Biochemist: The target is large ribosomal subunit protein uL23 from Leuconostoc mesenteroides subsp. mesenteroides, and the design is an 87-residue minibinder.

Target sequence: MDARDIIRRPIITEASMAQTERKRYVFEVDTRATKPEIKKAIEEIFEVKVSGLNTANVRGKKKRQGRYVGYTRKLKKATVTLSKDSKDIQIFNEG

Starting design: SEELERRKRKFKRELYRLYRKMKRKYGDKPSPKARRAFYFNTLFLVGEAFLGLKEEKEIIEKFYKELPFPDQSPEEIFEIVDKVLNQ

In silico complex, binder last:
């Protein structure tokens, strides 16, 4: 188990993808990560400027994973808002 | 389905465009930081391509399963894309 990464993966749903139009991005992050650590990690990874950050702990949910049914692990969501003059995290737009 | 296949082709074209931009910015041997950026943007492209389809959950879950860490090389990501989309 490697816990060195603060930013685990983006959360991809219709709701989260719709928020990207408002410069808001939702990530799964390490549950022990603090808001300053998350902000710094996002700014370094994507070379962007963060103006706002909200986090929420999400309880495990029932989930099918291949051949077994169990619960997801607890996770922490980070909703990152970029400043108006920052570039976007996504490099490509279909436009 | 025909719509699914069209989305797959579009996704692959956009992924190649992302890859070429990354190589121009970071060179032939991407740093761990550049690999993380490519990983995250690949998953954003998956969302843009496949959300709204009946198959969306299956495809997204396969990508999450095959891409568990955000430091894979672009070559590994292309291999995984081929694996996931060709089933």
């Amino acid at each position: 188990m490697d816990a060195r990464d603060i930013i685990r993966r983006p959360i991809i749903t219709e709701a989260s993808m719709a928020q990207t139009e408002r410069k808001r991005y939702v990530f799964e992050v390490d549950t022990r990560a603090t808001k300053p650590e998350i902000k710094k990690a996002i700014e370094e990874i994507f070379e962007v400027k963060v103006s706002g950050l909200n986090t929420a702990n999400v309880r495990g949910k029932k989930k099918r994973q291949g051949r077994y049914v169990g619960y997801t692990r607890k996770l922490k969501k980070a909703t990152v808002t970029l400043s108006k003059d920052s570039k976007d995290i996504q490099i490509f737009n279909e436009g | 389905s025909e719509e699914l296949e069209r989305r797959k082709r579009k996704f692959k074209r956009e992924l190649y465009r992302l890859y070429r931009k990354m190589k121009r910015k970071y060179g032939d041997k991407p740093s761990p930081k550049a690999r993380r950026a490519f990983y995250f943007n690949t998953l954003f492209l998956v969302g843009e391509a496949f959300l709204g389809l009946k198959e969306e959950k299956e495809i997204i879950e396969k990508f999450y399963k095959e891409l568990p860490f955000p430091d894979q090389s672009p070559e590994e990501i292309f291999e995984i894309v081929d694996k996931v989309l060709n089933q």

How does the design sit on the target?

Structural biologist: All structures and binding effects here are predictions, presumably reasonable but not measured. The binder's second helix supplies most of the interface. Its F40 lies against target I7, P10, F27, I45 and F46, and its F44 against a neighboring patch that includes I12, M17, Y25 and I89. In the following loop, binder L51 covers target I12, T13, E14 and M17. Y64, on the third helix, hydrogen-bonds to the target backbone at P10 and I12, while L18 and K21, on the first, rest on target F92.

Biochemist: Call the best design at any point the parent sequence. What does the mutant with K21L and L51K do?

Structural biologist: Predicted affinity falls sharply. In the parent sequence, K21 touches target F92 and L51 covers target I12 and M17, but the mutant cannot be placed reliably. A charged lysine may suit that nonpolar patch poorly, though either replacement could be responsible.

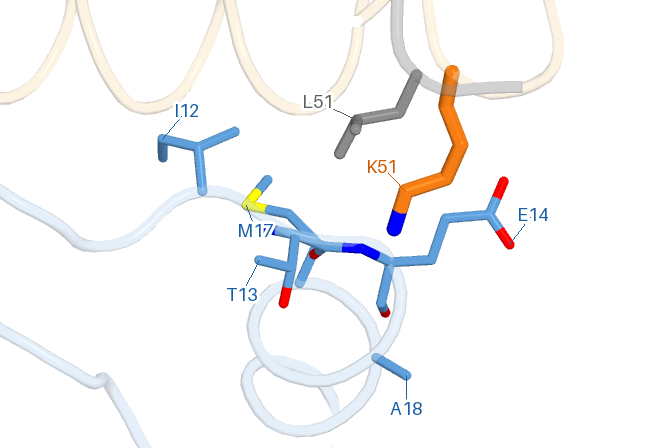
Binder L51K, overlaid on the parent pose, with the old side chain gray, the new one orange, and target I12, T13, E14 and M17 blue. The close-ups each come from a single predicted structure, whose polar contacts are dashed; the description keeps to bonds found in a majority of the models.

Biochemist: What about L18Y with F40R?

Structural biologist: That is a large predicted loss, with no dependable pose. L18Y adds bulk and a hydroxyl beside target F92, and F40R puts a charge where a ring lay against target P10, F27, I45 and F46. Burying that charge is a plausible cost, but it is not isolated.

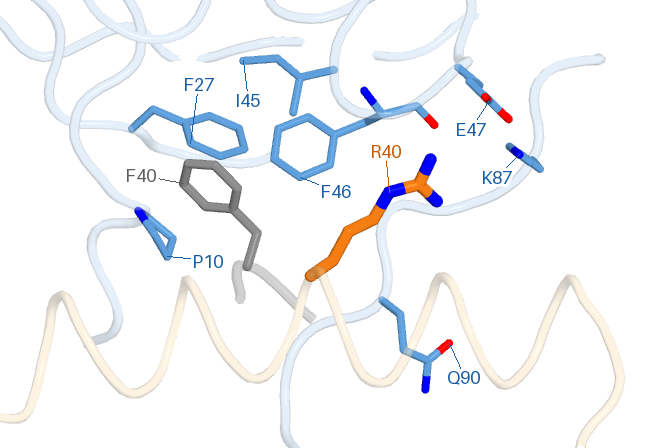
Binder F40R with target P10, F27, I45 and F46.

Biochemist: And E14F with N41L?

Structural biologist: Predicted affinity is about unchanged, so the parent sequence stays. Binder position 14, on the first helix, goes from no consistent contact to touching target F92. On the second helix, N41 only grazes the target, whereas leucine settles against target I89 and I91. The added nonpolar contact brings no evident benefit.

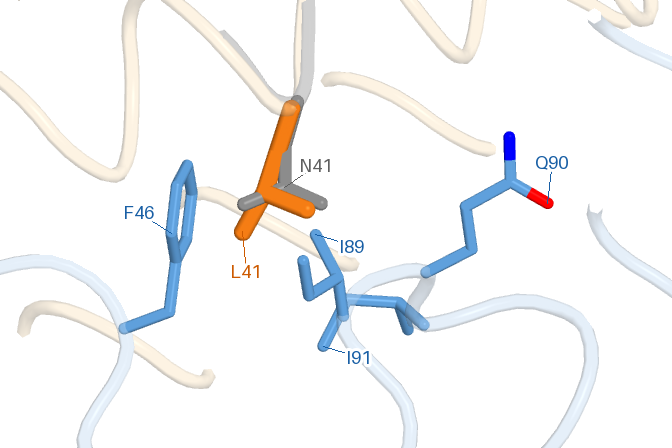
Binder N41L with target F46, I89, Q90 and I91.

Biochemist: How do R17I and N41E fare?

Structural biologist: They are computed to be roughly neutral and are not kept. Neither arginine nor isoleucine at binder position 17, on the first helix, engages the target steadily. E41 lies against target Q90 and hydrogen-bonds to the backbone of Q90 and I91. The cost of stripping water from a carboxylate may offset those bonds.

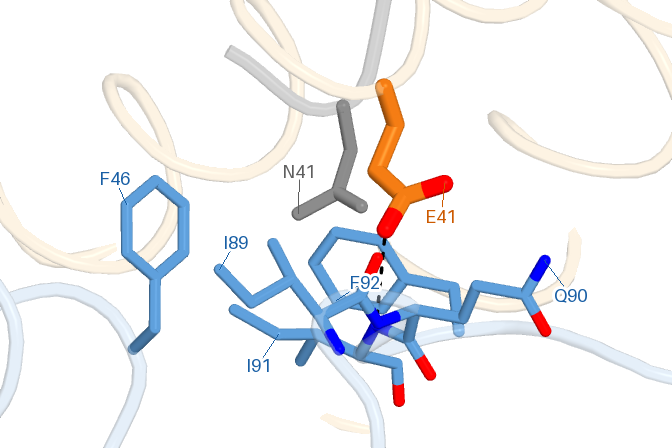
Binder N41E with target I89, Q90, I91 and F92.

Biochemist: What happens with E14A and F40L?

Structural biologist: Predicted affinity rises, and this mutant becomes the parent sequence. Binder A14 brushes target F92, where glutamate had no lasting contact. L40 retains target I7, R9 and F46 but reaches less of the patch than phenylalanine. These contacts don't explain the gain. Alanine may stabilize the first helix, but neither replacement can be credited alone.

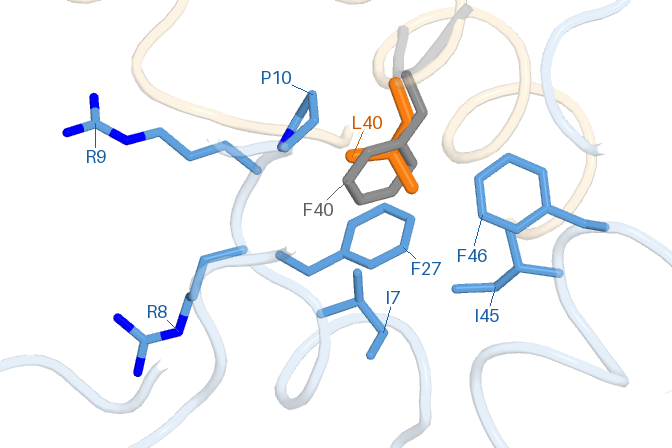
Binder F40L with target I7, R9, P10, F27, I45 and F46.

Biochemist: What do Y39N and Y64I give?

Structural biologist: A large predicted loss, and no trustworthy placement. Binder Y39, on the second helix, only skims target R8 and R9, while Y64 lies on target R9 and bonds to the backbone of P10 and I12. An isoleucine side chain cannot form hydrogen bonds, which may matter, although asparagine could also weaken the helix.

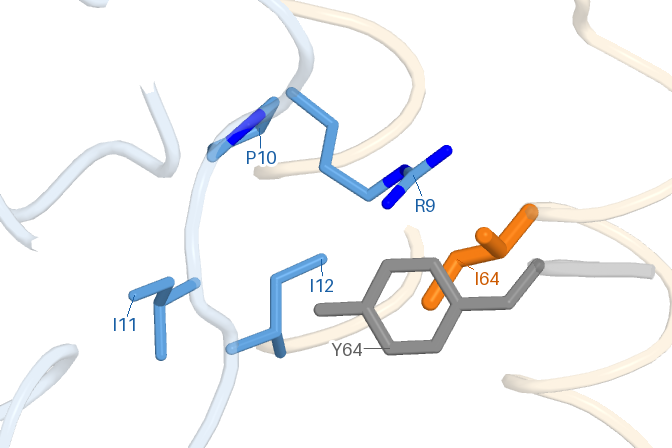
Binder Y64I with target R9, P10, I11 and I12.

Biochemist: And F44W together with G52A?

Structural biologist: The pair is computed to be strongly unfavorable, leaving the pose uncertain. Binder F44 fits among target P10, I12, M17, Y25 and F27, where tryptophan may be too large. G52 lightly touches target E14 from the binder's loop, which might need glycine's flexibility.

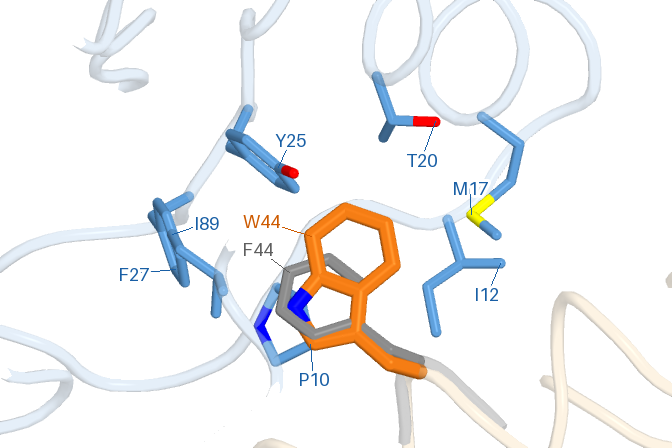
Binder F44W with target P10, I12, M17, Y25 and F27.

Biochemist: What about R17K and L45W?

Structural biologist: Predicted affinity falls steeply. In the current parent sequence, binder R17 and the second helix's L45 both lean on target F92. The mutant has no reliable pose, so crowding by tryptophan is only an inference, and the lysine may contribute.

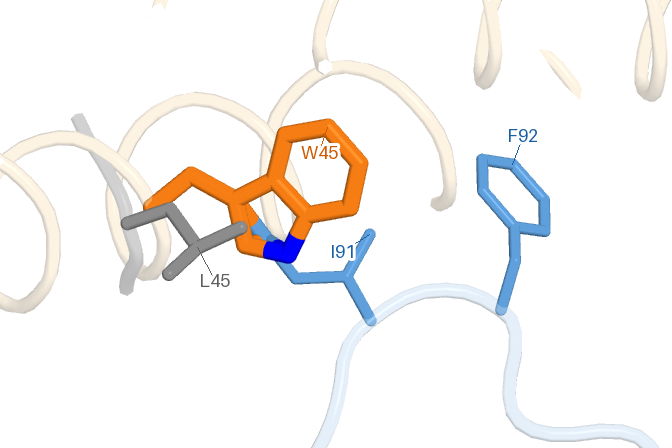
Binder L45W with target I91 and F92.

Biochemist: How does the mutant with F44Q and L51Q do?

Structural biologist: The predicted loss is large, and no convincing complex emerges. Both original side chains cover target I12 and M17. Polar glutamines presumably make poor partners for that greasy surface, though their effects cannot be separated.

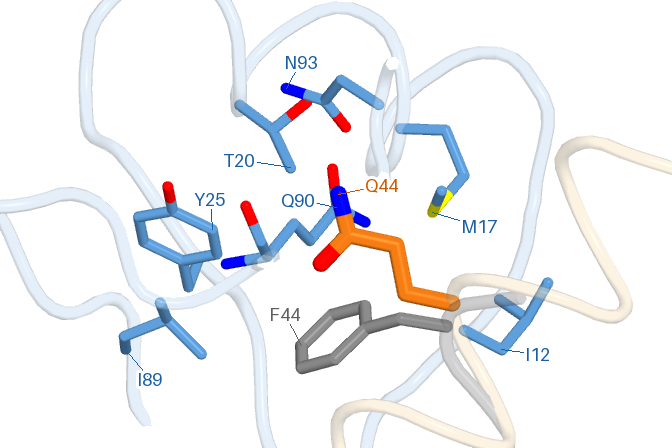
Binder F44Q, overlaid on the parent pose, with target I12, M17, Y25 and I89.

Biochemist: And L18I with D71E?

Structural biologist: That is computed to be unfavorable. Binder position 18 gives up target F92 for a glancing touch on I91. In a binder loop, D71's salt bridge to target R4 dwindles to a marginal contact with glutamate, while binder I60 gains contact with target I12. Both replacements preserve chemical character, so shape or reach probably matters.

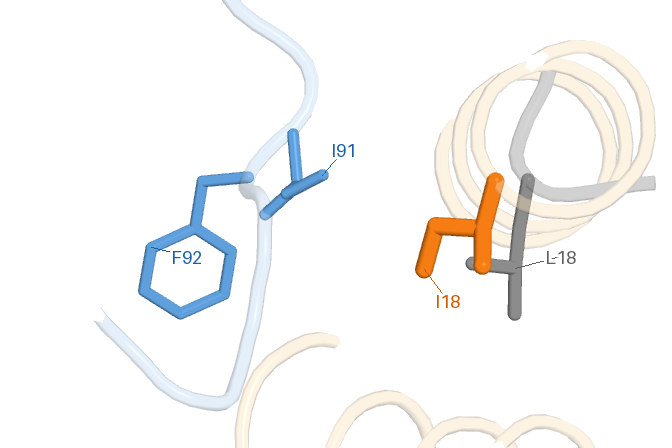
Binder L18I with target I91 and F92.

Biochemist: What comes of F44I and L51M?

Structural biologist: Predicted affinity falls a long way, and the binder has no well-defined position. Both side chains remain nonpolar, so hydrophobicity alone seems insufficient around target I12 and M17. The flat ring of binder F44, the shape of L51, or both may be needed.

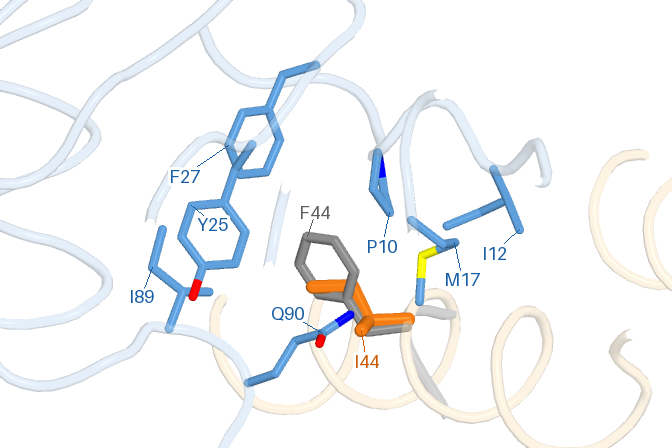
Binder F44I, overlaid on the parent pose, with target P10, I12, M17, Y25 and F27.

Biochemist: What about N41Q and E48V?

Structural biologist: They bring a large predicted loss. Both second-helix residues touch the target only lightly in the parent sequence. Q41 gains a hydrogen bond to the backbone of target I89, and V48 just reaches target M17. However, the binder shifts: its Y26 loses a hydrogen bond to target E47, L40 leaves target I7, and L45 leaves target F92. Those losses probably outweigh the new bond.

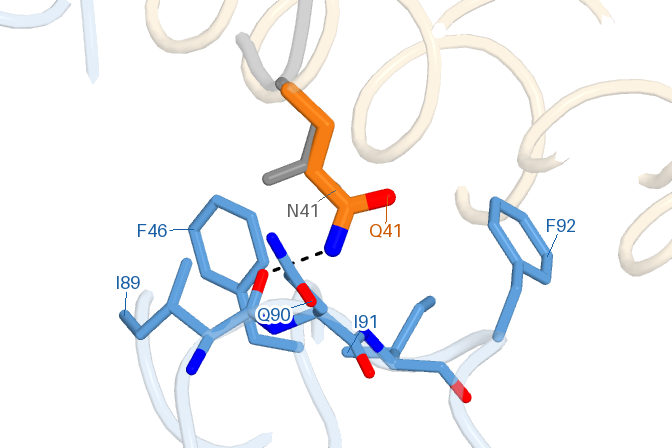
Binder N41Q with target F46, I89, Q90 and I91.

Biochemist: And L18H paired with D71E?

Structural biologist: Predicted affinity falls. Histidine lies against target Q90 instead of F92, and the salt bridge to target R4 again fades. A potentially repulsive approach of binder K25 to target K87 also disappears, apparently without compensating. Both mutants carrying D71E also replace L18, so the cause remains open.

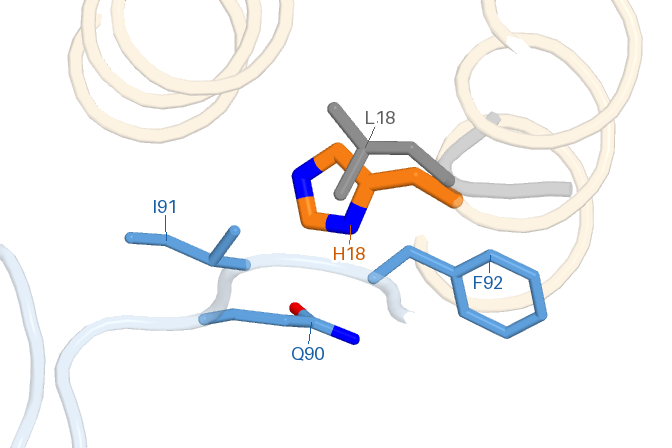
Binder L18H with target Q90, I91 and F92.

Biochemist: What do Y39H and E48Y do?

Structural biologist: They give a predicted gain, and both enter the parent sequence. Where glutamate made only fleeting contact, Y48 lies against target M17, I91 and N93 and hydrogen-bonds to T20. Binder position 39 loses its faint contact with target R8 and R9, and D71 loses its salt bridge to target R4. A ring with a polar tip plausibly suits the mixed surface facing position 48, though H39 may contribute.

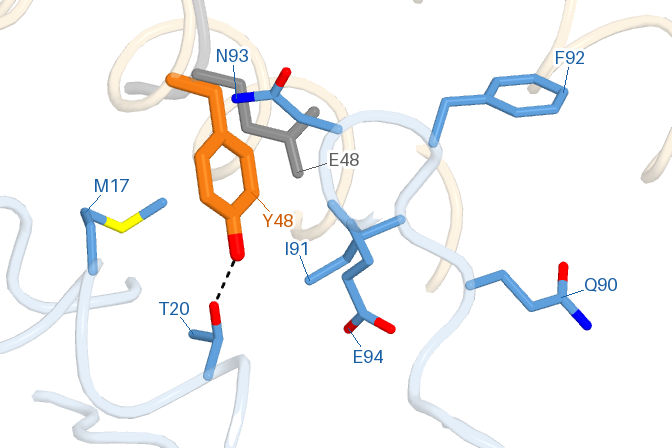
Binder E48Y with target M17, T20, I91 and N93.

Biochemist: How about L40F with Y48E?

Structural biologist: Predicted affinity holds about level, so the parent sequence stands. Binder L40 now rests only on target F46, and phenylalanine adds I7, R9, P10 and I45. Glutamate surrenders the tyrosine's packing and hydrogen bond. Other contacts rearrange, with target E47 trading binder K25 and Y26 for K33. A gain at 40 may cancel a loss at 48.

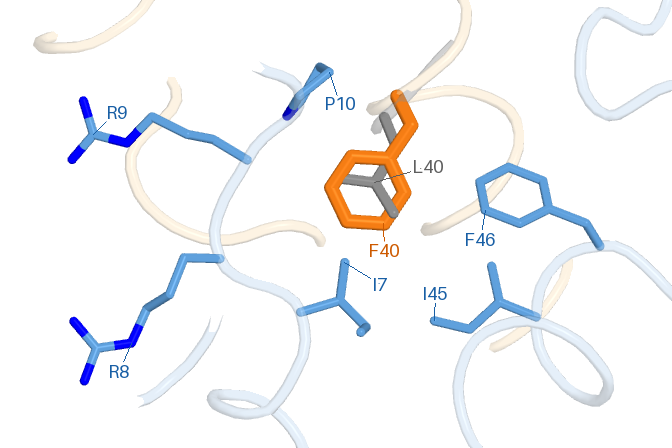
Binder L40F with target I7, R9, P10, I45 and F46.

Biochemist: And L40F with Y48R?

Structural biologist: This mutant is computed to be favorable and becomes the parent sequence. F40 extends from target F46 to I7, P10 and I45. R48 keeps contact with target M17, adds F92, and hydrogen-bonds to Q90 in place of T20. Binder L18, K21 and M22 also engage target I91. The previous mutant differs only at 48, so arginine is predicted to beat glutamate here, perhaps because its long chain packs while its tip donates a hydrogen bond.

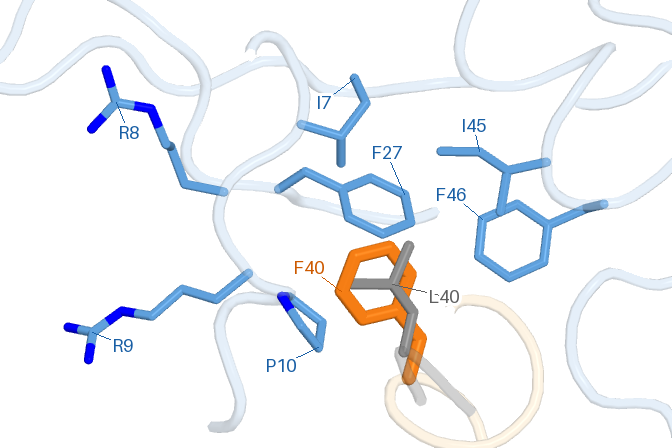
Binder L40F with target I7, P10, F27, I45 and F46.

Biochemist: Which design is best overall?

Structural biologist: That one, with a large predicted gain over the start and a confidently modelled interface. It carries E14A, Y39H and E48R, with phenylalanine restored at 40.

Final design: SEELERRKRKFKRALYRLYRKMKRKYGDKPSPKARRAFHFNTLFLVGRAFLGLKEEKEIIEKFYKELPFPDQSPEEIFEIVDKVLNQ

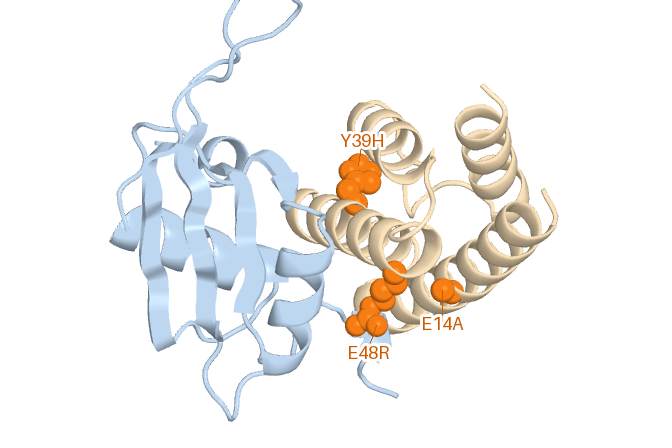
The final complex, with the target pale blue, the binder pale orange, and side chains that differ from the start as orange spheres.

Biochemist: So what does this target want from a binder?

Structural biologist: The predictions favor a closely fitted nonpolar center: binder F44 among target P10, I12, M17, Y25 and F27, L51 over target M17, and phenylalanine or leucine at 40 against target F46. Around it, they favor binder Y64 bonding to the target backbone, leucines at 18 and 45 beside target I91 and F92, and a residue at 48 that both packs and hydrogen-bonds, such as arginine or tyrosine.

They disfavor mutants that put charged or polar side chains in that center, reshape F44, enlarge L45 or remove Y64, although paired replacements make each individual rule tentative. Extra contacts at binder position 41 come with no predicted gain, so a new contact seems worth having only when the whole interface benefits.